Biochemist: The target is an MmcQ/YjbR family DNA-binding protein from an unclassified Salinibacterium: MLAPALETVLDDLPGAQPSYPFGPGTRVYKVGGRIFALCSDRGTSISLKCDPIESEGLRRAFPGITPGYHLNKQHWITVALDGNVPEDLVLELTASSYRLVFNALTRAQRAWVLANPHD

The starting binder is a nanobody, numbered sequentially along its chain: EVQLVESGGGLVQTGDSLRLSCAASGSTSSIRSSAWFRQAPGKQRELVARVGLAGLELYADFAKVRFTISRDTAKQTVYLQMSSLRPEDTAVYYCAVKVGSDYYWGQGTQVTVSS

The predicted pose of the binder on its target:
């Protein structure tokens, strides 16, 4: 179960859609059909897209941040949700992951997401 | 309940800058996100920019380079800094905030850009 603040941020992101394409153990959030967050079954970790240079710095600073478990390790991190990574940082990284994925969408996809922010 | 008042609109020339303000009052601690929309005559209302809970700023493609949304939480005010204005930016600009699943809208402020 995710912390309330993190659930609220995920719910606020335009066009963000949760699903379980790998079964009930992993909740996947997509925007424009592209994954931006994967949450572990019990809400104990979240995997997020991250700039490779920022990823390196984060992993050095926080033992709770590791290379992405199921994804391209250069562009994804996994963040432990055990309280050792500050909550504000988790929220910032979640928003940053969304922005990276949103900005990589096509112009038509971005326009569609912004026109339908609550579907 | 939240009330919104937009200000800062007016008549300007091509190339000018304007800053729009949206002051919020009432139950402002419940605001999740703030946004600017615009509606030109005969057109559908369209999103210009929004800023969300984690400070995430998103822009429509036409606004991405020339407009900046910002938020001053101490003043409960959201801004839209518009630069390099063009005649096609002429519209009524509306402030909107999201509280839970509900939207609250301002009355709008007119921006007119002459050539």
């Amino acid at each position: 179960m995710l912390a309330p603040a993190l659930e609220t941020v995920l719910d606020d992101l335009p066009g963000a859609q949760p699903s379980y394409p790998f079964g009930p153990g992993t909740r996947v959030y997509k925007v424009g059909g592209r994954i931006f967050a994967l949450c572990s079954d019990r809400g104990t970790s979240i995997s997020l897209k991250c700039d490779p240079i920022e990823s390196e710095g984060l992993r050095r600073a926080f033992p709770g941040i590791t290379p992405g478990y199921h994804l391209n390790k250069q562009h994804w991190i996994t963040v432990a949700l055990d309280g050792n990574v500050p909550e504000d940082l988790v929220l910032e990284l979640t928003a940053s992951s969304y922005r990276l994925v949103f900005n990589a969408l096509t112009r038509a996809q971005r326009a569609w997401v912004l026109a339908n922010p609550h579907d | 309940e939240v009330q919104l008042v937009e200000s800062g609109g007016g008549l300007v020339q091509t190339g000018d800058s304007l800053r729009l303000s949206c002051a919020a009052s009432g139950s402002t601690s419940s605001i999740r996100s703030s946004a600017w929309f615009r509606q030109a005559p005969g057109k559908q209302r369209e999103l210009v920019a929004r800023v969300g809970l984690a400070g995430l700023e998103l822009y429509a493609d036409f606004a991405k380079v020339r407009f900046t949304i910002s938020r001053d939480t101490a003043k409960q005010t959201v801004y839209l800094q518009m630069s390099s204005l063009r005649p096609e930016d002429t519209a009524v600009y509306y402030c909107a905030v999201k509280v839970g699943s509900d939207y609250y809208w301002g009355q709008g402020t007119q921006v007119t850009v002459s050539s």

How does it sit?

Structural biologist: Mainly on CDR2. Binder L53 rests on target T8, V9 and D12, A54 on target L91, L56 on target A95, Y98 and R99, and L58 on target P14, Y98, F102 and L114. Binder R50 forms a salt bridge with target D12, as does framework D61 with target R107 and R110. All structures and binding effects here are computed, so they are plausible estimates rather than measurements.

Biochemist: What do the binder substitutions L to F at position 58 and K to R at position 98 do?

Structural biologist: L58 occupies that hydrophobic patch, while K98 grazes target D11, D12 and H118. The candidate ranks lower, with no reliable pose. Phenylalanine may fit the patch poorly, but neither substitution is isolated.

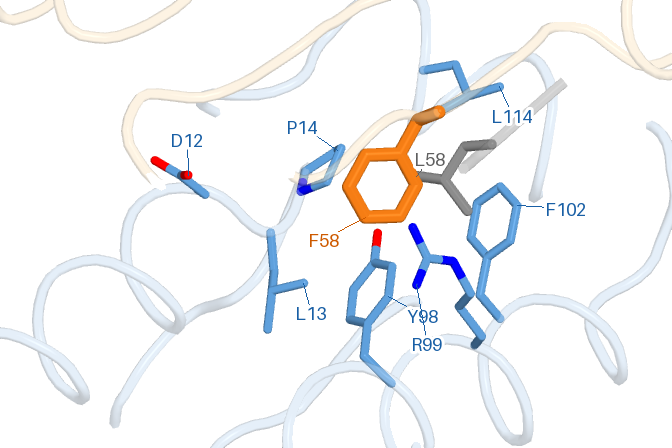
L to F at position 58 near target P14, Y98 and F102, with the old side chain gray, the new orange and target residues blue. Dashes in these pictures mark polar contacts in a single prediction; the description keeps to bonds found in a majority of the models.

Biochemist: And L to K at position 53, L to V at position 58 and K to L at position 98?

Structural biologist: Both leucines lie against the target, while K98 is peripheral. Predicted affinity is far lower, and the placement is uncertain. Lost hydrophobic packing could be responsible.

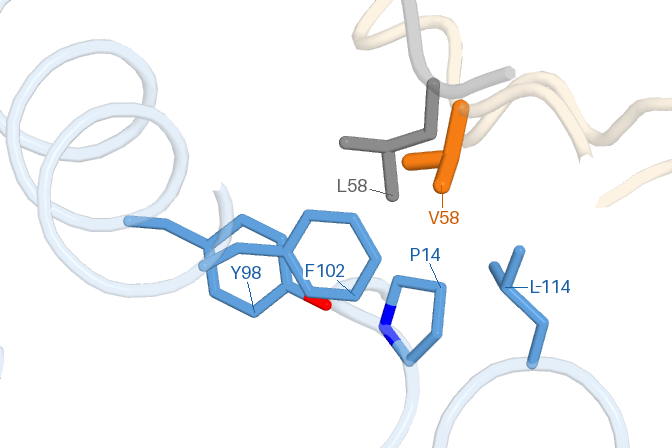
L to V at position 58 near target P14, Y98, F102 and L114.

Biochemist: S to V at position 33, with A to S at position 54?

Structural biologist: S33 skims target D12, and A54 meets target L91. The modelled interaction gets much weaker, without a dependable pose. Each substitution may mismatch its neighbour's polarity.

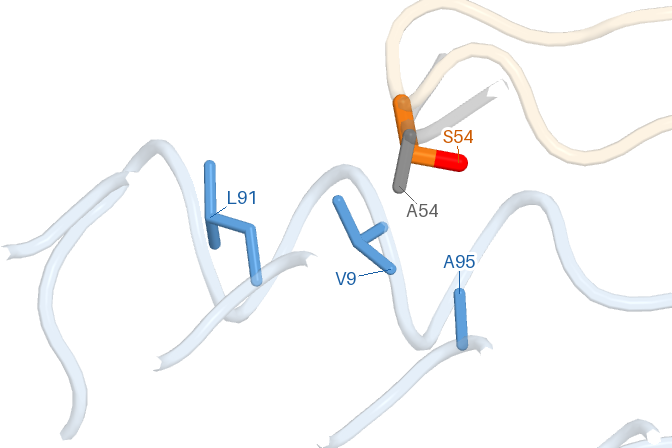
A to S at position 54 near target V9, L91 and A95.

Biochemist: What about R to S at position 32 and G to S at position 52?

Structural biologist: Both original residues brush target D12, and R32 also reaches target T8. This candidate ranks far lower and has no clear pose. Such faint contacts don't explain the drop.

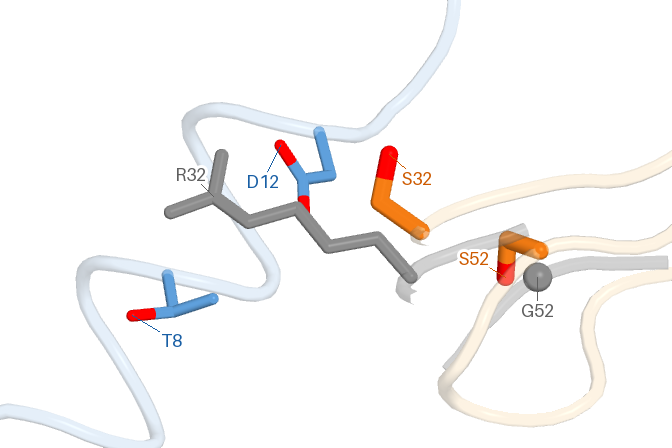
R to S at position 32 and G to S at position 52 near target T8 and D12.

Biochemist: A to Y at position 54, plus Y to T at position 103?

Structural biologist: A54 touches target L91, and Y103 packs against and hydrogen-bonds to target H118. Predicted affinity is much lower. The geometry is unresolved, though tyrosine might crowd the target helix.

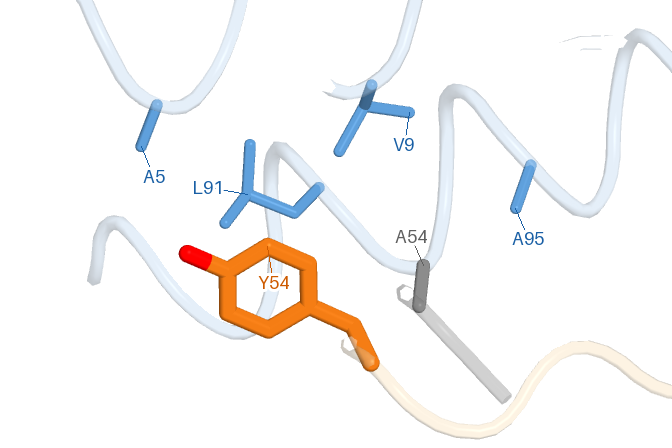
A to Y at position 54 near target V9, L91 and A95.

Biochemist: L to Y at position 53, A to F at position 54 and E to W at position 57?

Structural biologist: L53 and A54 cover target V9 and L91, while E57 grazes target R99. The candidate ranks far lower, with no convincing placement. Three aromatic rings may overfill this surface.

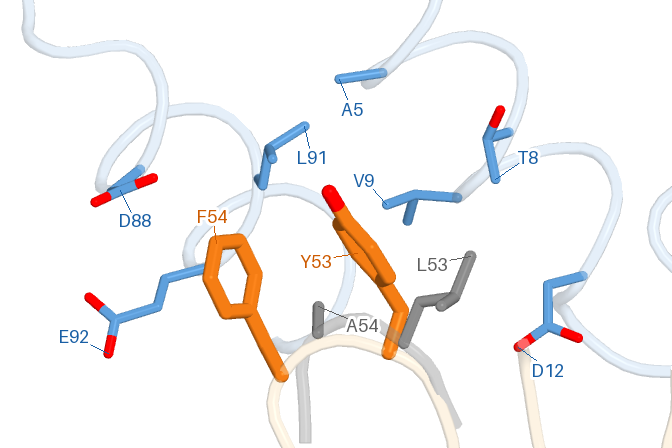
L to Y at position 53 and A to F at position 54 near target T8, V9 and L91.

Biochemist: How about E to D at position 57 and Y to F at position 103?

Structural biologist: E57 lightly contacts target R99, and Y103 bonds to target H118. The modelled interaction gets weaker and the pose uncertain. Losing tyrosine's hydroxyl or shortening the acid could contribute.

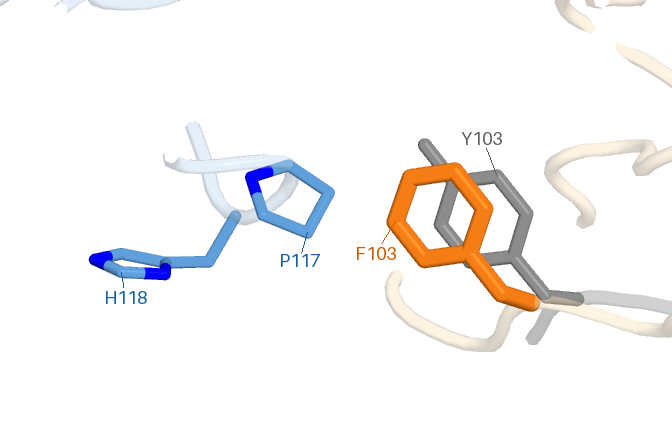
Y to F at position 103 near target P117 and H118.

Biochemist: G to T at position 52, with Y to W at position 103?

Structural biologist: G52 skims target D12, and Y103 leans on target H118. This pair ranks lower. With no trustworthy pose, the cause stays open.

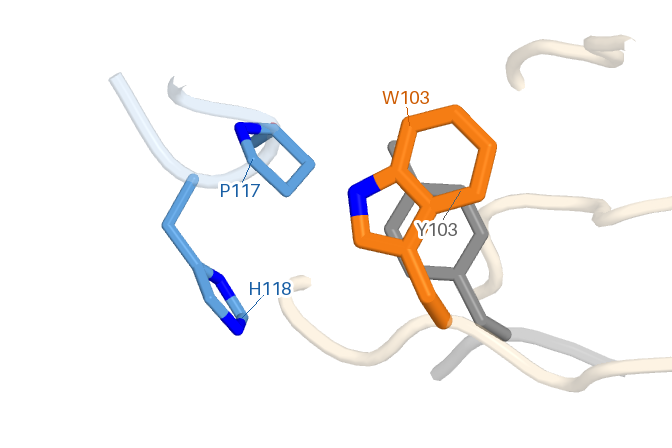
Y to W at position 103 near target P117 and H118.

Biochemist: S to M at position 34, K to R at position 98 and S to R at position 101?

Structural biologist: Neither serine has a steady contact, and K98 grazes target D11, D12 and H118. Predicted affinity is higher, so this becomes the working design. Binder R98 forms a salt bridge with target D12, and packs against and hydrogen-bonds to target H118. R101 just reaches that histidine, while M34 makes no lasting contact. R98's broad guanidinium group plausibly helps by bridging two partners, although it ranks lower alongside binder F58 and cannot take sole credit.

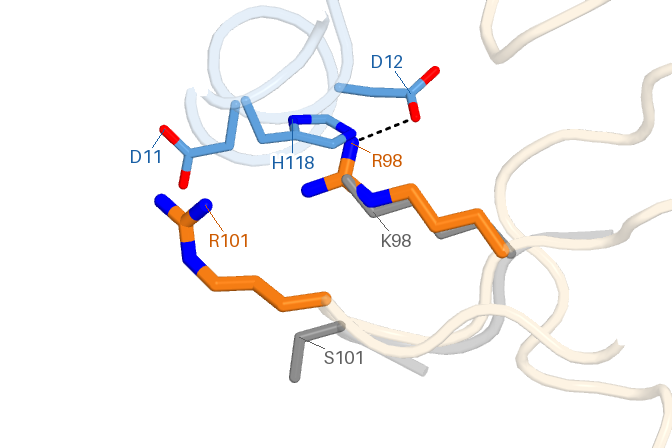
K to R at position 98 and S to R at position 101 near target D11, D12 and H118.

Biochemist: From there, R to E at position 32, L to F at position 53 and L to V at position 58?

Structural biologist: R32 now rests on target T8, L53 adds a backbone hydrogen bond to target D12, and L58 meets target P14, Y98 and F102. The candidate ranks lower and cannot be placed reliably. Glutamate may repel nearby target acids, and valine may underfill the patch.

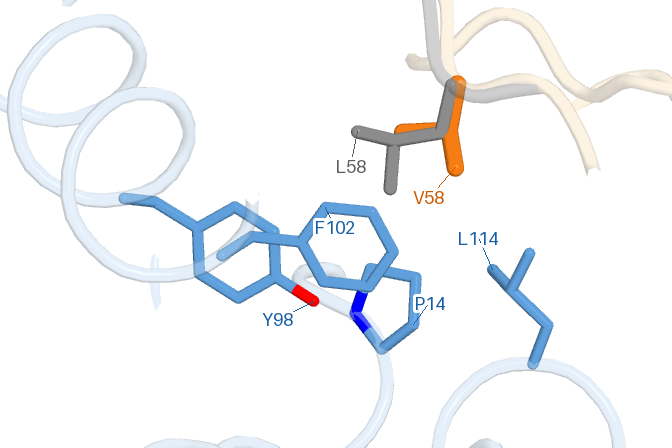
L to V at position 58, overlaid on the earlier design's pose, near target P14, Y98 and F102.

Biochemist: And R to Q at position 32 with L to F at position 53?

Structural biologist: Both original residues touch target T8, with L53 also on target V9 and D12. The modelled interaction gets far weaker, leaving no clear pose. Phenylalanine recurs, suggesting a poor fit without proving it.

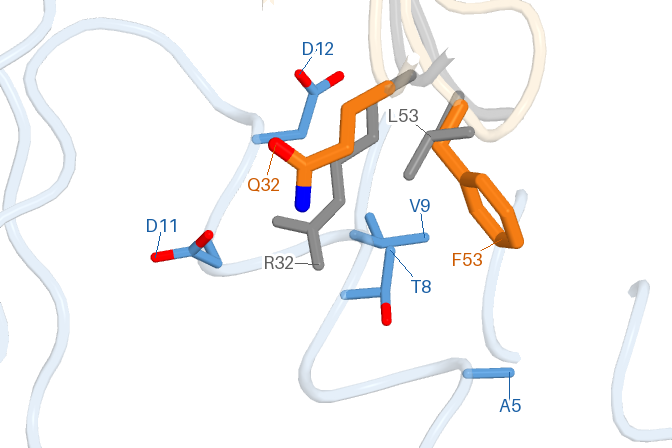
L to F at position 53 and R to Q at position 32 near target T8, V9 and D12.

Biochemist: G to P at position 52, plus R to L at position 98?

Structural biologist: G52 brushes target D12, and R98 links target D12 and H118. Predicted affinity is much lower, and the arrangement is unresolved. Leucine cannot make those polar bonds, and proline may distort CDR2.

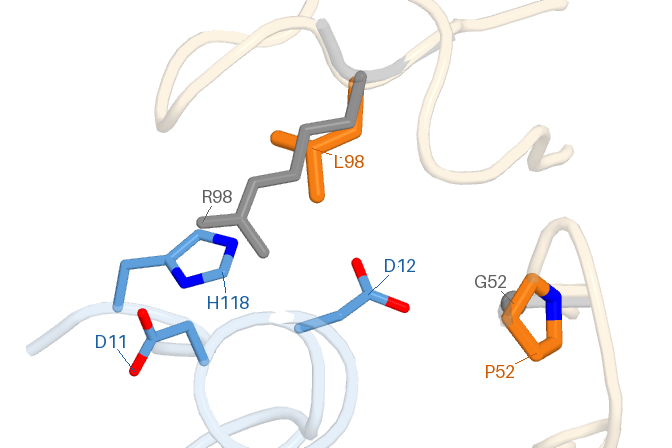
R to L at position 98 and G to P at position 52, overlaid on the earlier design's pose, near target D11, D12 and H118.

Biochemist: R to K at position 50 and R to I at position 98?

Structural biologist: Both arginines pair with target D12. This candidate ranks far lower, without a dependable pose, perhaps because one salt bridge is removed and the other altered.

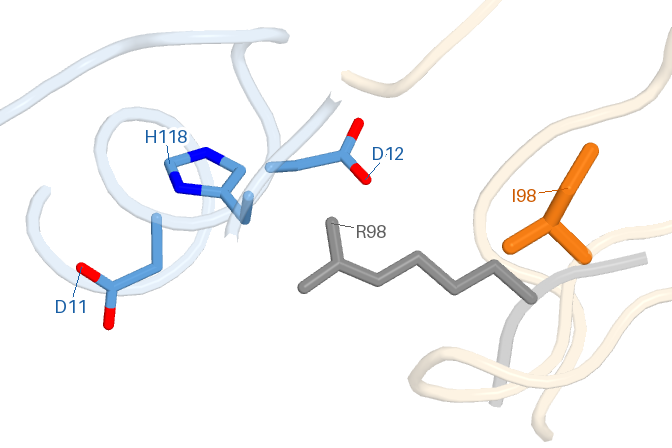
R to I at position 98 near target D11, D12 and H118.

Biochemist: What about S to V at position 33 and Y to M at position 59?

Structural biologist: S33 skims target D12, and Y59 skims target L114. The modelled interaction gets weaker. M59 keeps its light touch, but V33 has no steady contact, and binder L53 loses its backbone hydrogen bond to target D12. A looser hold on that aspartate may be the cost.

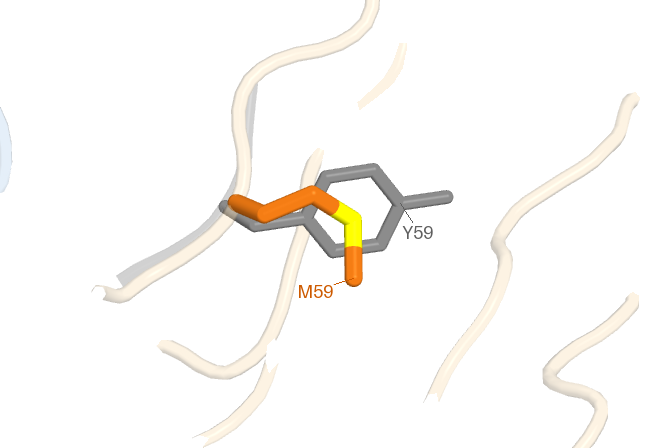
Y to M at position 59, with no target residue close enough to draw.

Biochemist: V to I at position 99, with Y to W at position 103?

Structural biologist: Binder V99 has no stable contact, while Y103 bonds to target H118. Predicted affinity is far higher, making this the working design. Neither new residue steadily touches the target, but binder S33 gains a hydrogen bond to target D12, and binder R50 gains one to that aspartate's backbone. The benefit may be indirect, through a repositioned CDR3. W103 ranks lower with binder T52 in the starting design, so context probably matters.

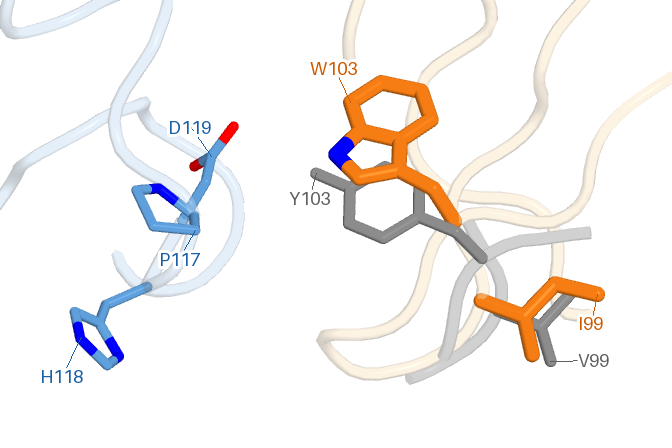
Y to W at position 103 and V to I at position 99, with target P117, H118 and D119.

Biochemist: L to Q at position 53, L to M at position 56 and R to W at position 101?

Structural biologist: L53 lies on target T8, V9 and D12, and L56 on target A95, Y98 and R99. R101 grazes target D11, H118 and D119. The candidate ranks far lower, with uncertain placement. Poorer packing or lost positive charge could explain it.

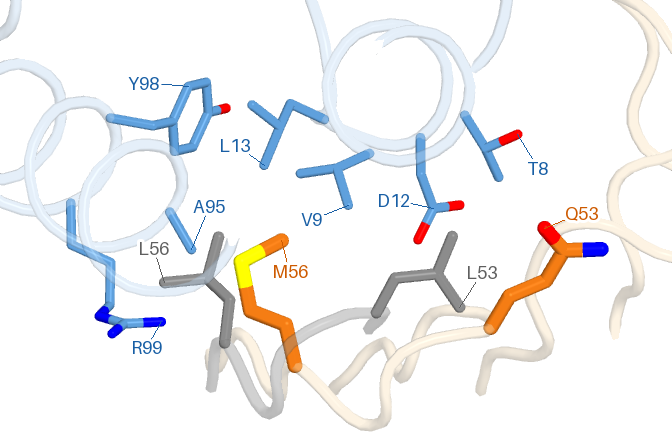
L to M at position 56 and L to Q at position 53 near target V9, D12, A95 and Y98.

Biochemist: R to G at position 32, G to V at position 52 and D to T at position 102?

Structural biologist: R32 rests on target T8 and D12, G52 brushes that aspartate, and D102 has no steady partner. Predicted affinity is about the same, so the working design stays. G32 only skims target D12, but V52 meets target P14, and binder S33 gains a backbone hydrogen bond to target D12. Binder A54 shifts from target L91 to V9, which binder L53 releases. Gains and losses may cancel.

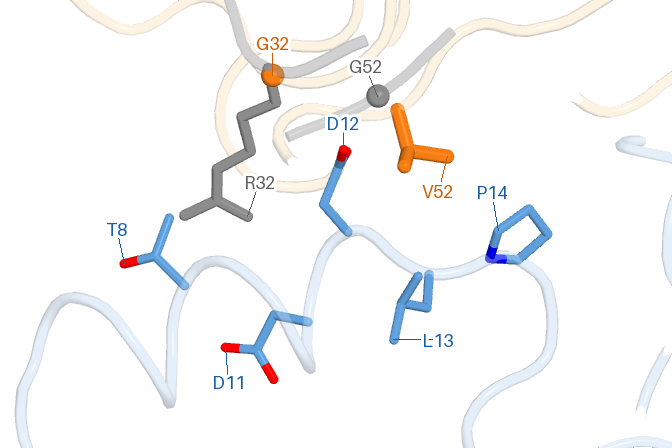
R to G at position 32 and G to V at position 52 near target T8, D12 and P14.

Biochemist: Which design is best overall?

Structural biologist: The one carrying M34, R98, I99, R101 and W103. It ranks far higher than the start, with a moderately confident predicted interface: EVQLVESGGGLVQTGDSLRLSCAASGSTSSIRSMAWFRQAPGKQRELVARVGLAGLELYADFAKVRFTISRDTAKQTVYLQMSSLRPEDTAVYYCAVRIGRDWYWGQGTQVTVSS

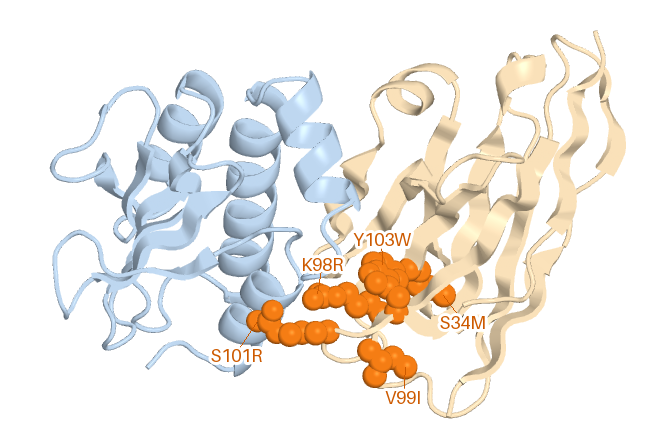
The final complex, with the target pale blue, the binder pale orange and side chains that differ from the start as orange spheres.

Biochemist: So what does this target want from a binder?

Structural biologist: The predictions favor surrounding target D12 with arginines at binder positions 50 and 98 and a small hydrogen-bonding residue at 33. They favor keeping binder L53, L56, L58 and compact A54 for hydrophobic packing, framework L47 against target L114, and an acid at binder 61 facing target R107 and R110. Binder I99 and W103 help as a pair, apparently indirectly. The changes to avoid are bulky or polar residues at binder 53 and 54, resizing 58, and hydrophobic residues at 33 or 98, though each warning rests on combined substitutions.